A nanobody against a VOC domain-containing protein

The target, a VOC domain-containing protein, has the sequence MEKLIHSILAVFPTPNIEETAKYYNEVMGFRMVKYLDVKEPHICLYRDRVEIILTKANSEKIYTNRELYGYGEDSYFITDNQEALQNEFISKGAKIVRPLHITDYNNLEFVLEDIDGRWIAFGMKQK

The binder is a nanobody whose starting sequence is QVQLQESGGGLVQPGGSLRLSCAASGSIKSFDSMGWYRQPPGKQREWVATINKSGNTQYADSVKGRFAISRDNAKNTVYLQMNDLKPEDTAVYYCNAASEYGSSWGQGTQVTVSS

Computed backbone of the complex, before any changes:
Amino acid sequence: MEKLIHSILAVFPTPNIEETAKYYNEVMGFRMVKYLDVKEPHICLYRDRVEIILTKANSEKIYTNRELYGYGEDSYFITDNQEALQNEFISKGAKIVRPLHITDYNNLEFVLEDIDGRWIAFGMKQK
Amino acid sequence: QVQLQESGGGLVQPGGSLRLSCAASGSIKSFDSMGWYRQPPGKQREWVATINKSGNTQYADSVKGRFAISRDNAKNTVYLQMNDLKPEDTAVYYCNAASEYGSSWGQGTQVTVSS
Repeated sequence: MEKLIHSILAVFPTPNIEETAKYYNEVMGFRMVKYLDVKEPHICLYRDRVEIILTKANSEKIYTNRELYGYGEDSYFITDNQEALQNEFISKGAKIVRPLHITDYNNLEFVLEDIDGRWIAFGMKQK
Repeated sequence: QVQLQESGGGLVQPGGSLRLSCAASGSIKSFDSMGWYRQPPGKQREWVATINKSGNTQYADSVKGRFAISRDNAKNTVYLQMNDLKPEDTAVYYCNAASEYGSSWGQGTQVTVSS
């Protein structure tokens, strides 16, 4: 069967792309590649197989899924190394809003809040 | 906002056992998950165990096979049975309740494993 969709990446608008990139680098261990001298300035973040594109928002406030719809995370990252990642993020100053737990649908996950207020989950369904 | 109160900590010799309890002021059925964390002296807080509404459990590698988490919905209480205790298990143990709105922590109970 031919694959027509190969992958997905996240596009995160932010009030300050350099400040948010610094947070993702220092707290969550993403490396950054800056494209600031272009028509639409942005910063690409990379860790493992994950890519995030930070773009300049036309707002000082990022509205999250919880704010707009009453619940939910703004992104979900798949990992089976949940304990090690939570320990790393805590040691680097992350704001853990939901520590490691098992959901009703049997995911082991934790949730952090990034500098812009996004709730980002890290987890995977358990057997 | 639920209030959580841990109990059952104390001093125990290596190889001994303790059972921690976490009493909740509200129904624990209203939370996605309940769990235990610990903070060893001079170290950051680390995850120990978690249990969901259906009774599914997960454990940190360092305690797997020695600790068992359980819940009693009728008593609004979560337990941590700790067996074969080691000096490395010395810590303040915290109960945590997680929901879609965030989490709540207890005040902690001291466990000391020493000769």

Residues are numbered sequentially along each chain, without an antibody numbering scheme. All structures and binding outcomes here are computational estimates, and none has been measured.

The site centres on target residues Arg98 to Leu108, which run through loops and strands beside a helix bearing Glu83, Asn87, Ile90 and Ser91. Binder framework residues Gln44 and Trp47 meet the helix, while Tyr37 and Trp105 rest on target Pro99. In CDR1, Asp32 forms a salt bridge with target Arg98. CDR2 lies along target Ile102, and CDR3 approaches target Arg98 and His101. Each mutant is compared with the baseline, the best design up to that point.

1. Asn96→Asp places a negative charge in CDR3, where the asparagine only grazes target Pro99. The swap is predicted to weaken binding greatly, and the mutant has no reliable pose. So faint a contact does not explain the loss, although a charge may be costly to shield from water here.

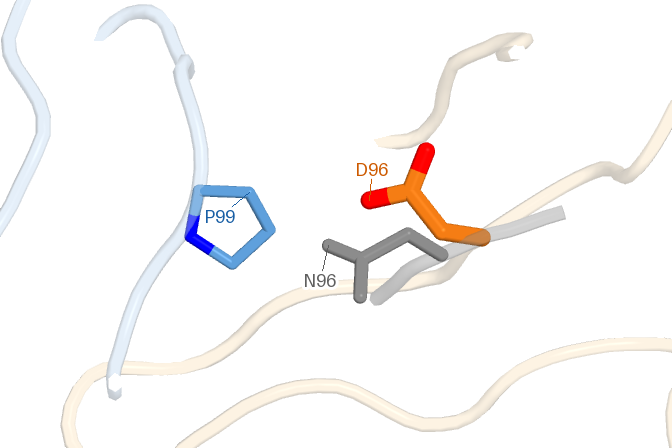
Asn96→Asp near target Pro99, with the old side chain in gray, the new one in orange and target residues in blue. Here and below, any dashes link polar atoms that lie close in one sampled model; the description keeps to bonds found in a majority of the models.

2. Asn52→Asp alters a CDR2 residue that packs against target Ile102 and hydrogen-bonds to the backbone of target Thr103. The sequence containing it is predicted to bind far more loosely, with no dependable placement. Aspartate lacks the amide's hydrogen-bond donor and brings negative charge toward target Asp104, either of which could be responsible.

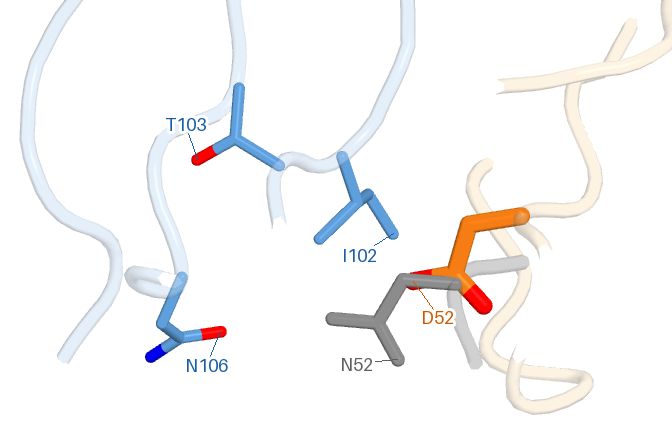
Asn52→Asp with target Ile102, Thr103 and Asn106.

3. Asn56→Phe replaces a CDR2 amide that hydrogen-bonds to target Asn106. Predicted binding is on par with the baseline, which stays unchanged. The ring packs against the same target residue, suggesting that packing can stand in for this hydrogen bond.

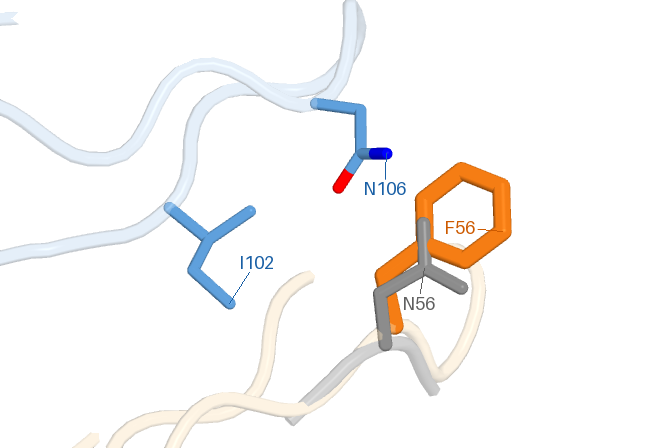
Asn56→Phe with target Ile102 and Asn106.

4. Gln58→Trp enlarges a CDR2 side chain lying against target Ile102, Leu108 and Gln126. This amounts to a large downgrade in predicted binding. No convincing complex emerges, probably because the rigid indole needs more room than these neighbours allow.

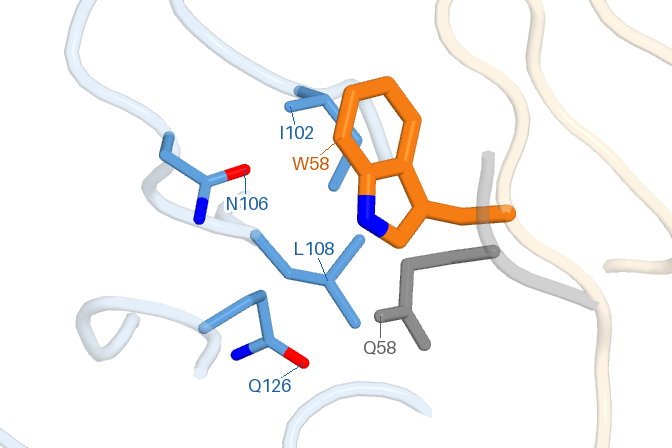
Gln58→Trp with target Ile102, Asn106, Leu108 and Gln126.

5. Glu100→Asp shortens a CDR3 side chain that rests on target Tyr71. The swap spares computed affinity and is not retained. Aspartate loses that packing and merely brushes target Arg66, Arg98 and Trp119, so the tyrosine contact appears dispensable.

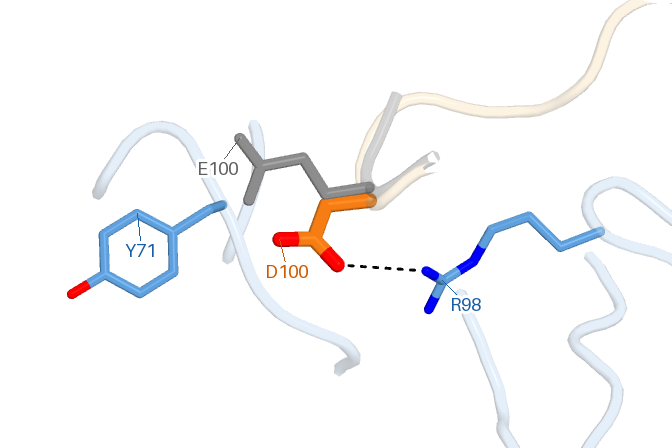
Glu100→Asp with target Tyr71 and Arg98.

6. Tyr101→Ile removes a CDR3 ring in glancing contact with target Gly70 and Trp119. It leaves predicted binding about as it is, and the baseline stands. Isoleucine still skims target Trp119, while binder Asp61 gains a backbone hydrogen bond to target Glu83. The ring seems to contribute little.

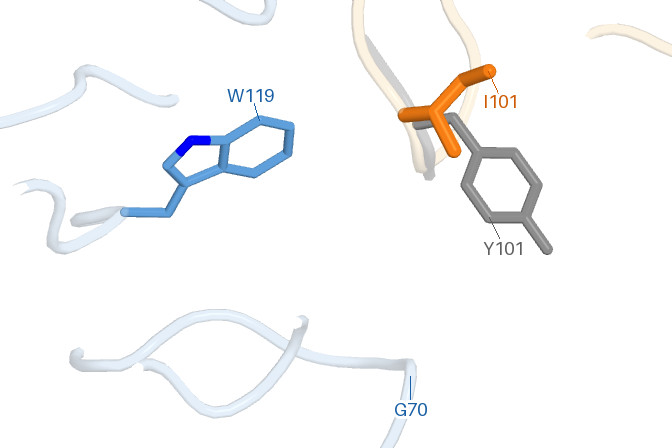
Tyr101→Ile with target Gly70 and Trp119.

7. Gly102→Tyr adds an aromatic side chain where CDR3 lightly touches target Val97, Arg98 and Trp119. The mutant is expected to bind more loosely, and its position on the target is uncertain. The ring may crowd the interface, or the loop may need a backbone conformation that favors glycine.

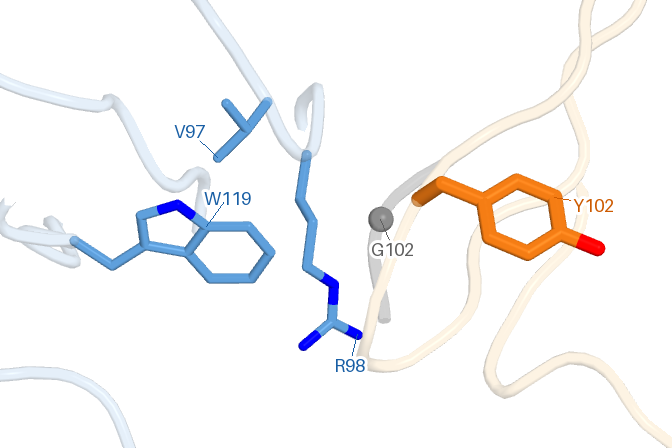
Gly102→Tyr with target Val97, Arg98 and Trp119.

8. Gly102→Arg puts a flexible, positive side chain at the same light contact. Modelled binding is looser than the baseline, again without a trustworthy pose. Repulsion from target Arg98 is possible, but the shared result with tyrosine points more simply to added bulk or the loss of glycine's flexibility.

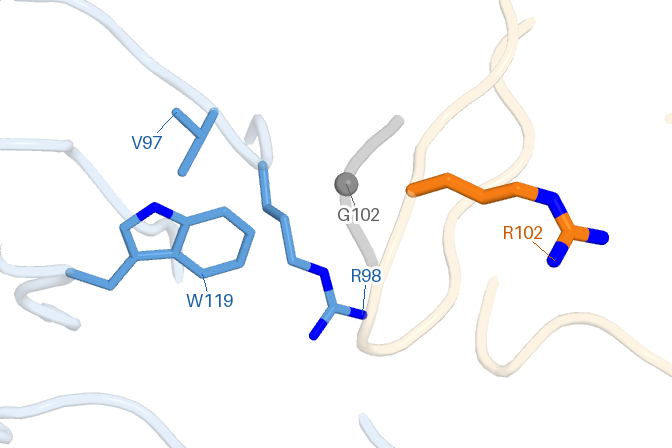
Gly102→Arg with target Val97, Arg98 and Trp119.

9. Ser103→Ile exchanges a small polar CDR3 residue, just within reach of target Val97 and Pro99, for a branched hydrophobic one. Predicted binding suffers a large downgrade, and no settled pose is found. Although these neighbours are nonpolar, there may be too little space beside them.

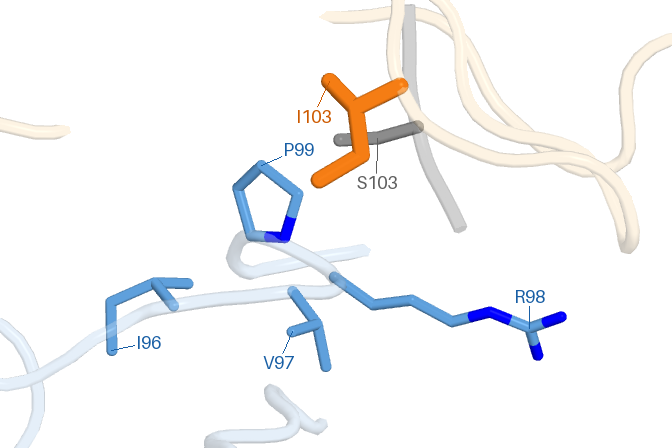
Ser103→Ile with target Ile96, Val97, Arg98 and Pro99.

10. Ser103→Met offers an unbranched, more pliable chain in place of that serine beside target Val97 and Pro99. The swap severely compromises predicted affinity and likewise yields no reliable pose. Branching alone therefore cannot explain the position's behaviour, and small size or the hydroxyl probably matters.

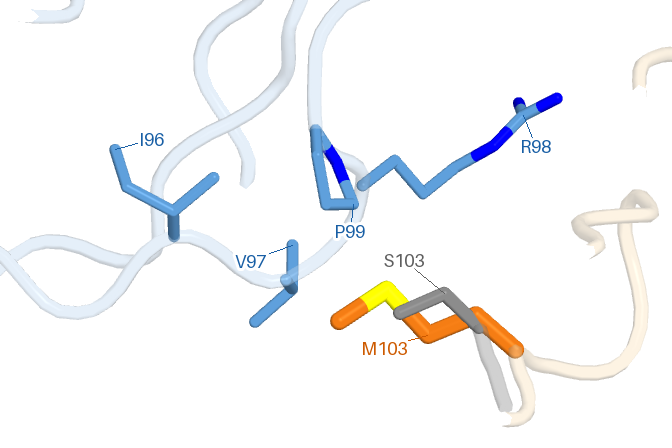
Ser103→Met laid onto the earlier design's pose, with target Ile96, Val97, Arg98 and Pro99.

11. Thr50→Ile changes a CDR2 residue packed against target His101 and Ile102. It is predicted to weaken binding, and the complex cannot be placed with confidence. Isoleucine keeps threonine's branching but replaces its hydroxyl with hydrocarbon, which may suit the neighbouring target histidine poorly.

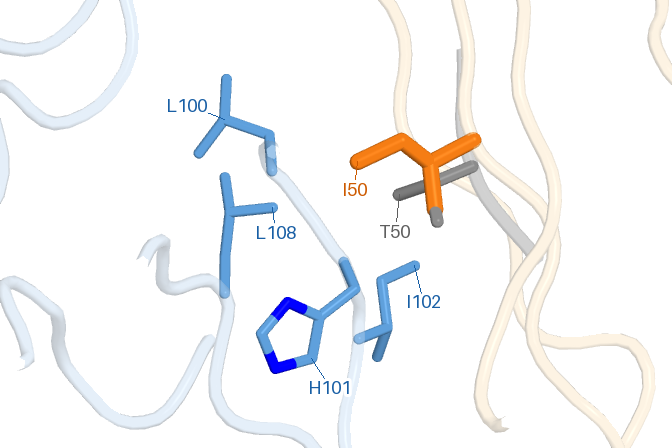
Thr50→Ile with target Leu100, His101, Ile102 and Leu108.

12. Thr50→His sets an imidazole at the same contact with target His101 and Ile102. This sequence is predicted to bind far more tightly and becomes the baseline. Histidine packs against the same residues, while binder Asn56 trades its hydrogen bond to target Asn106 for packing. These contacts do not account for the size of the gain. Given the isoleucine result, a flat, polar side chain may fit better than a branched, nonpolar one.

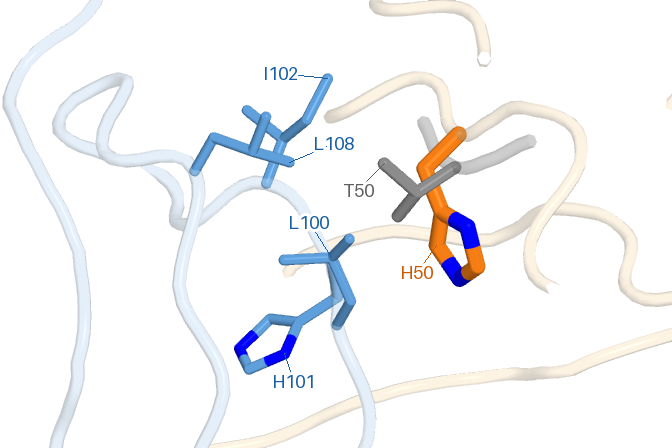
Thr50→His with target Leu100, His101, Ile102 and Leu108.

13. Glu100→Arg reverses a charge in the His50 baseline, where the glutamate only skirts target Arg66, Tyr71, Arg98 and Trp119. Predicted binding is comparable, so glutamate stays. Arginine packs against target Tyr71 to no evident benefit, and the sign of the charge seems unimportant.

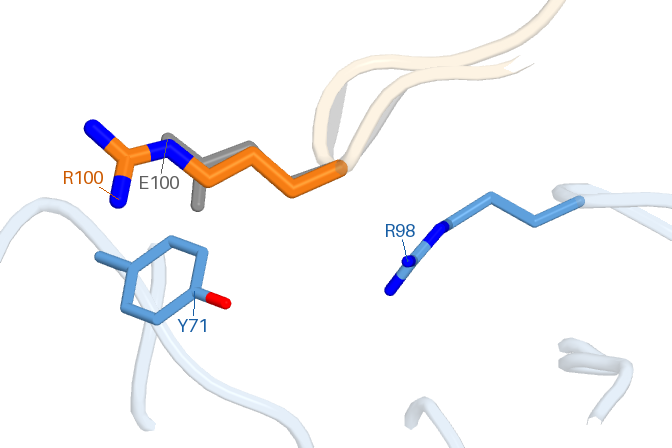
Glu100→Arg with target Tyr71 and Arg98.

14. Gln58→Ala trims the side chain contacting target Ile102, Leu108 and Gln126 to a methyl group. It is an upgrade in predicted binding and joins His50 in the baseline. Alanine still packs against target Ile102 and Leu108, and binder Thr57 gains a backbone hydrogen bond to target Gln126. A smaller residue plausibly lets CDR2 settle closer, consistent with the result for tryptophan.

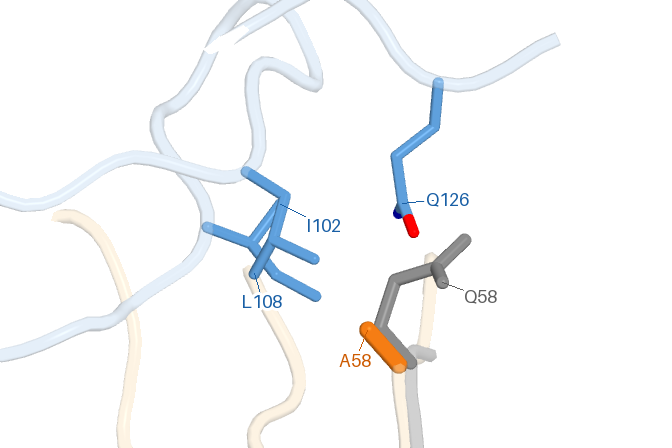
Gln58→Ala with target Ile102, Leu108 and Gln126.

15. Glu100→Arg is now made in the His50/Ala58 baseline, where the glutamate has a backbone hydrogen bond to target Arg98. Computed affinity is essentially unaffected, and the swap is not kept. Arginine preserves that bond and packs against target Tyr71, as befits a bond that does not depend on the binder's side chain.

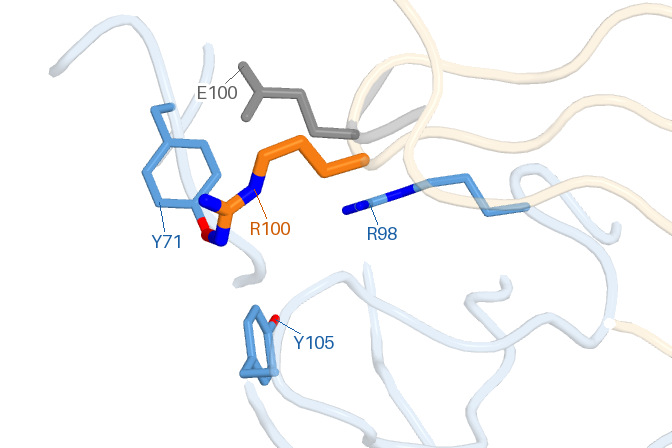
Glu100→Arg with target Tyr71, Arg98 and Tyr105.

16. Tyr101→Glu introduces an acid where the tyrosine now only grazes target Arg98. Predicted binding is left much as it is, and tyrosine remains. Glutamate makes no persistent target contact, not even a salt bridge to that arginine. As with isoleucine, the position appears peripheral.

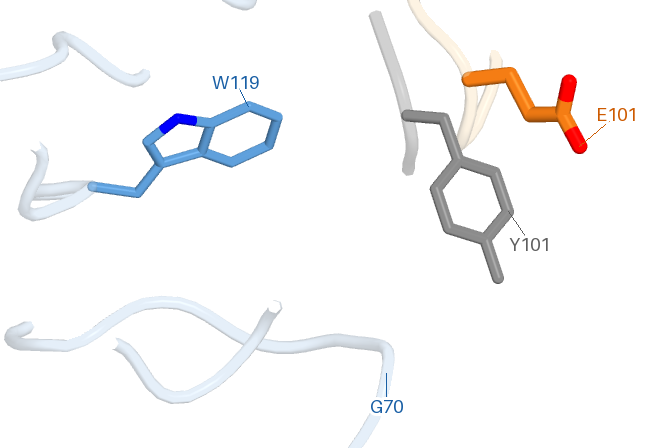
Tyr101→Glu with target Gly70 and Trp119.

17. Ala98→Val adds two methyl groups to a CDR3 residue packed against target His101. The mutant is predicted to bind more tightly and becomes the baseline. Valine contacts target Arg98 as well as His101. The salt bridge from binder Asp32 and the backbone hydrogen bond from binder Ser99, both to target Arg98, return as in the starting design, and binder Asn52 gains packing on target Thr103. Meanwhile, binder His50 loses contact with target Ile102, and binder Ala58 with target Leu108. Valine probably fills a small gap and steadies the region around target Arg98.

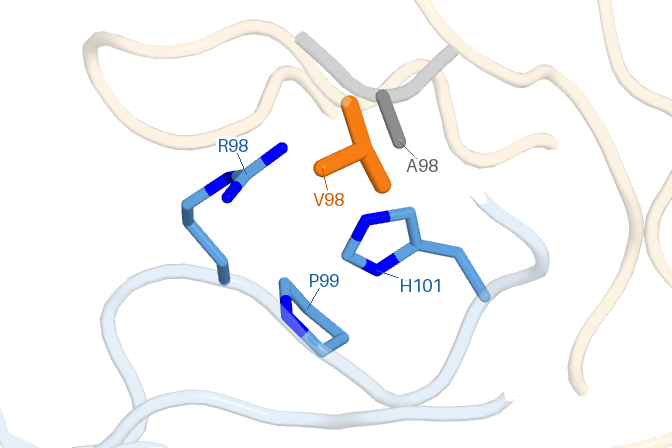
Ala98→Val with target Arg98, Pro99 and His101.

The best design overall carries Thr50→His/Gln58→Ala/Ala98→Val. It has a confidently modelled interface and is predicted to bind far more tightly than the starting nanobody.

Its sequence is QVQLQESGGGLVQPGGSLRLSCAASGSIKSFDSMGWYRQPPGKQREWVAHINKSGNTAYADSVKGRFAISRDNAKNTVYLQMNDLKPEDTAVYYCNAVSEYGSSWGQGTQVTVSS

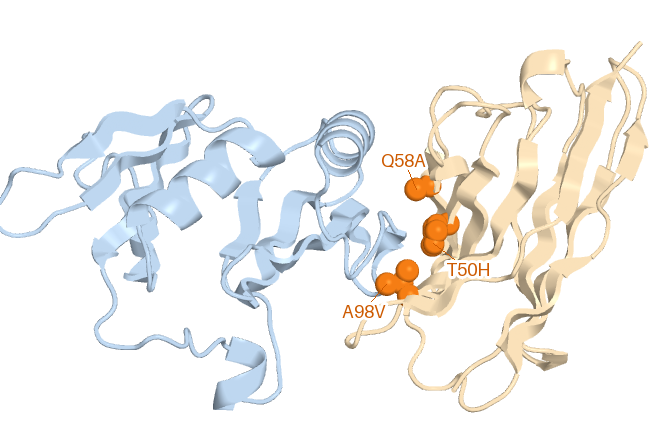
The whole final complex, with the target in pale blue, the binder in pale orange and the side chains that differ from the start as orange spheres.

The predictions favor a binder that fits closely along target Arg98 to Thr103. Target His101 is best met by a flat, polar histidine at binder position 50 and a compact, hydrophobic valine at 98. Beside target Ile102, the preference is for a neutral amide at binder position 52 and a small residue at 58. The final model also relies on binder residues that were never varied: acidic Asp32 against target Arg98, Ser33 against target His101 and Ile102, aromatic Tyr37 and Trp105 on target Pro99, and Gln44 and Trp47 along the target helix.

Within the binder, the predictions disfavor aspartate at 52 or 96, isoleucine at 50, tryptophan at 58, and bulky replacements for Gly102 or Ser103, even though those two make only light contact at the start. Binder positions 56, 100 and 101 tolerate the swaps tried, but offer no predicted gain.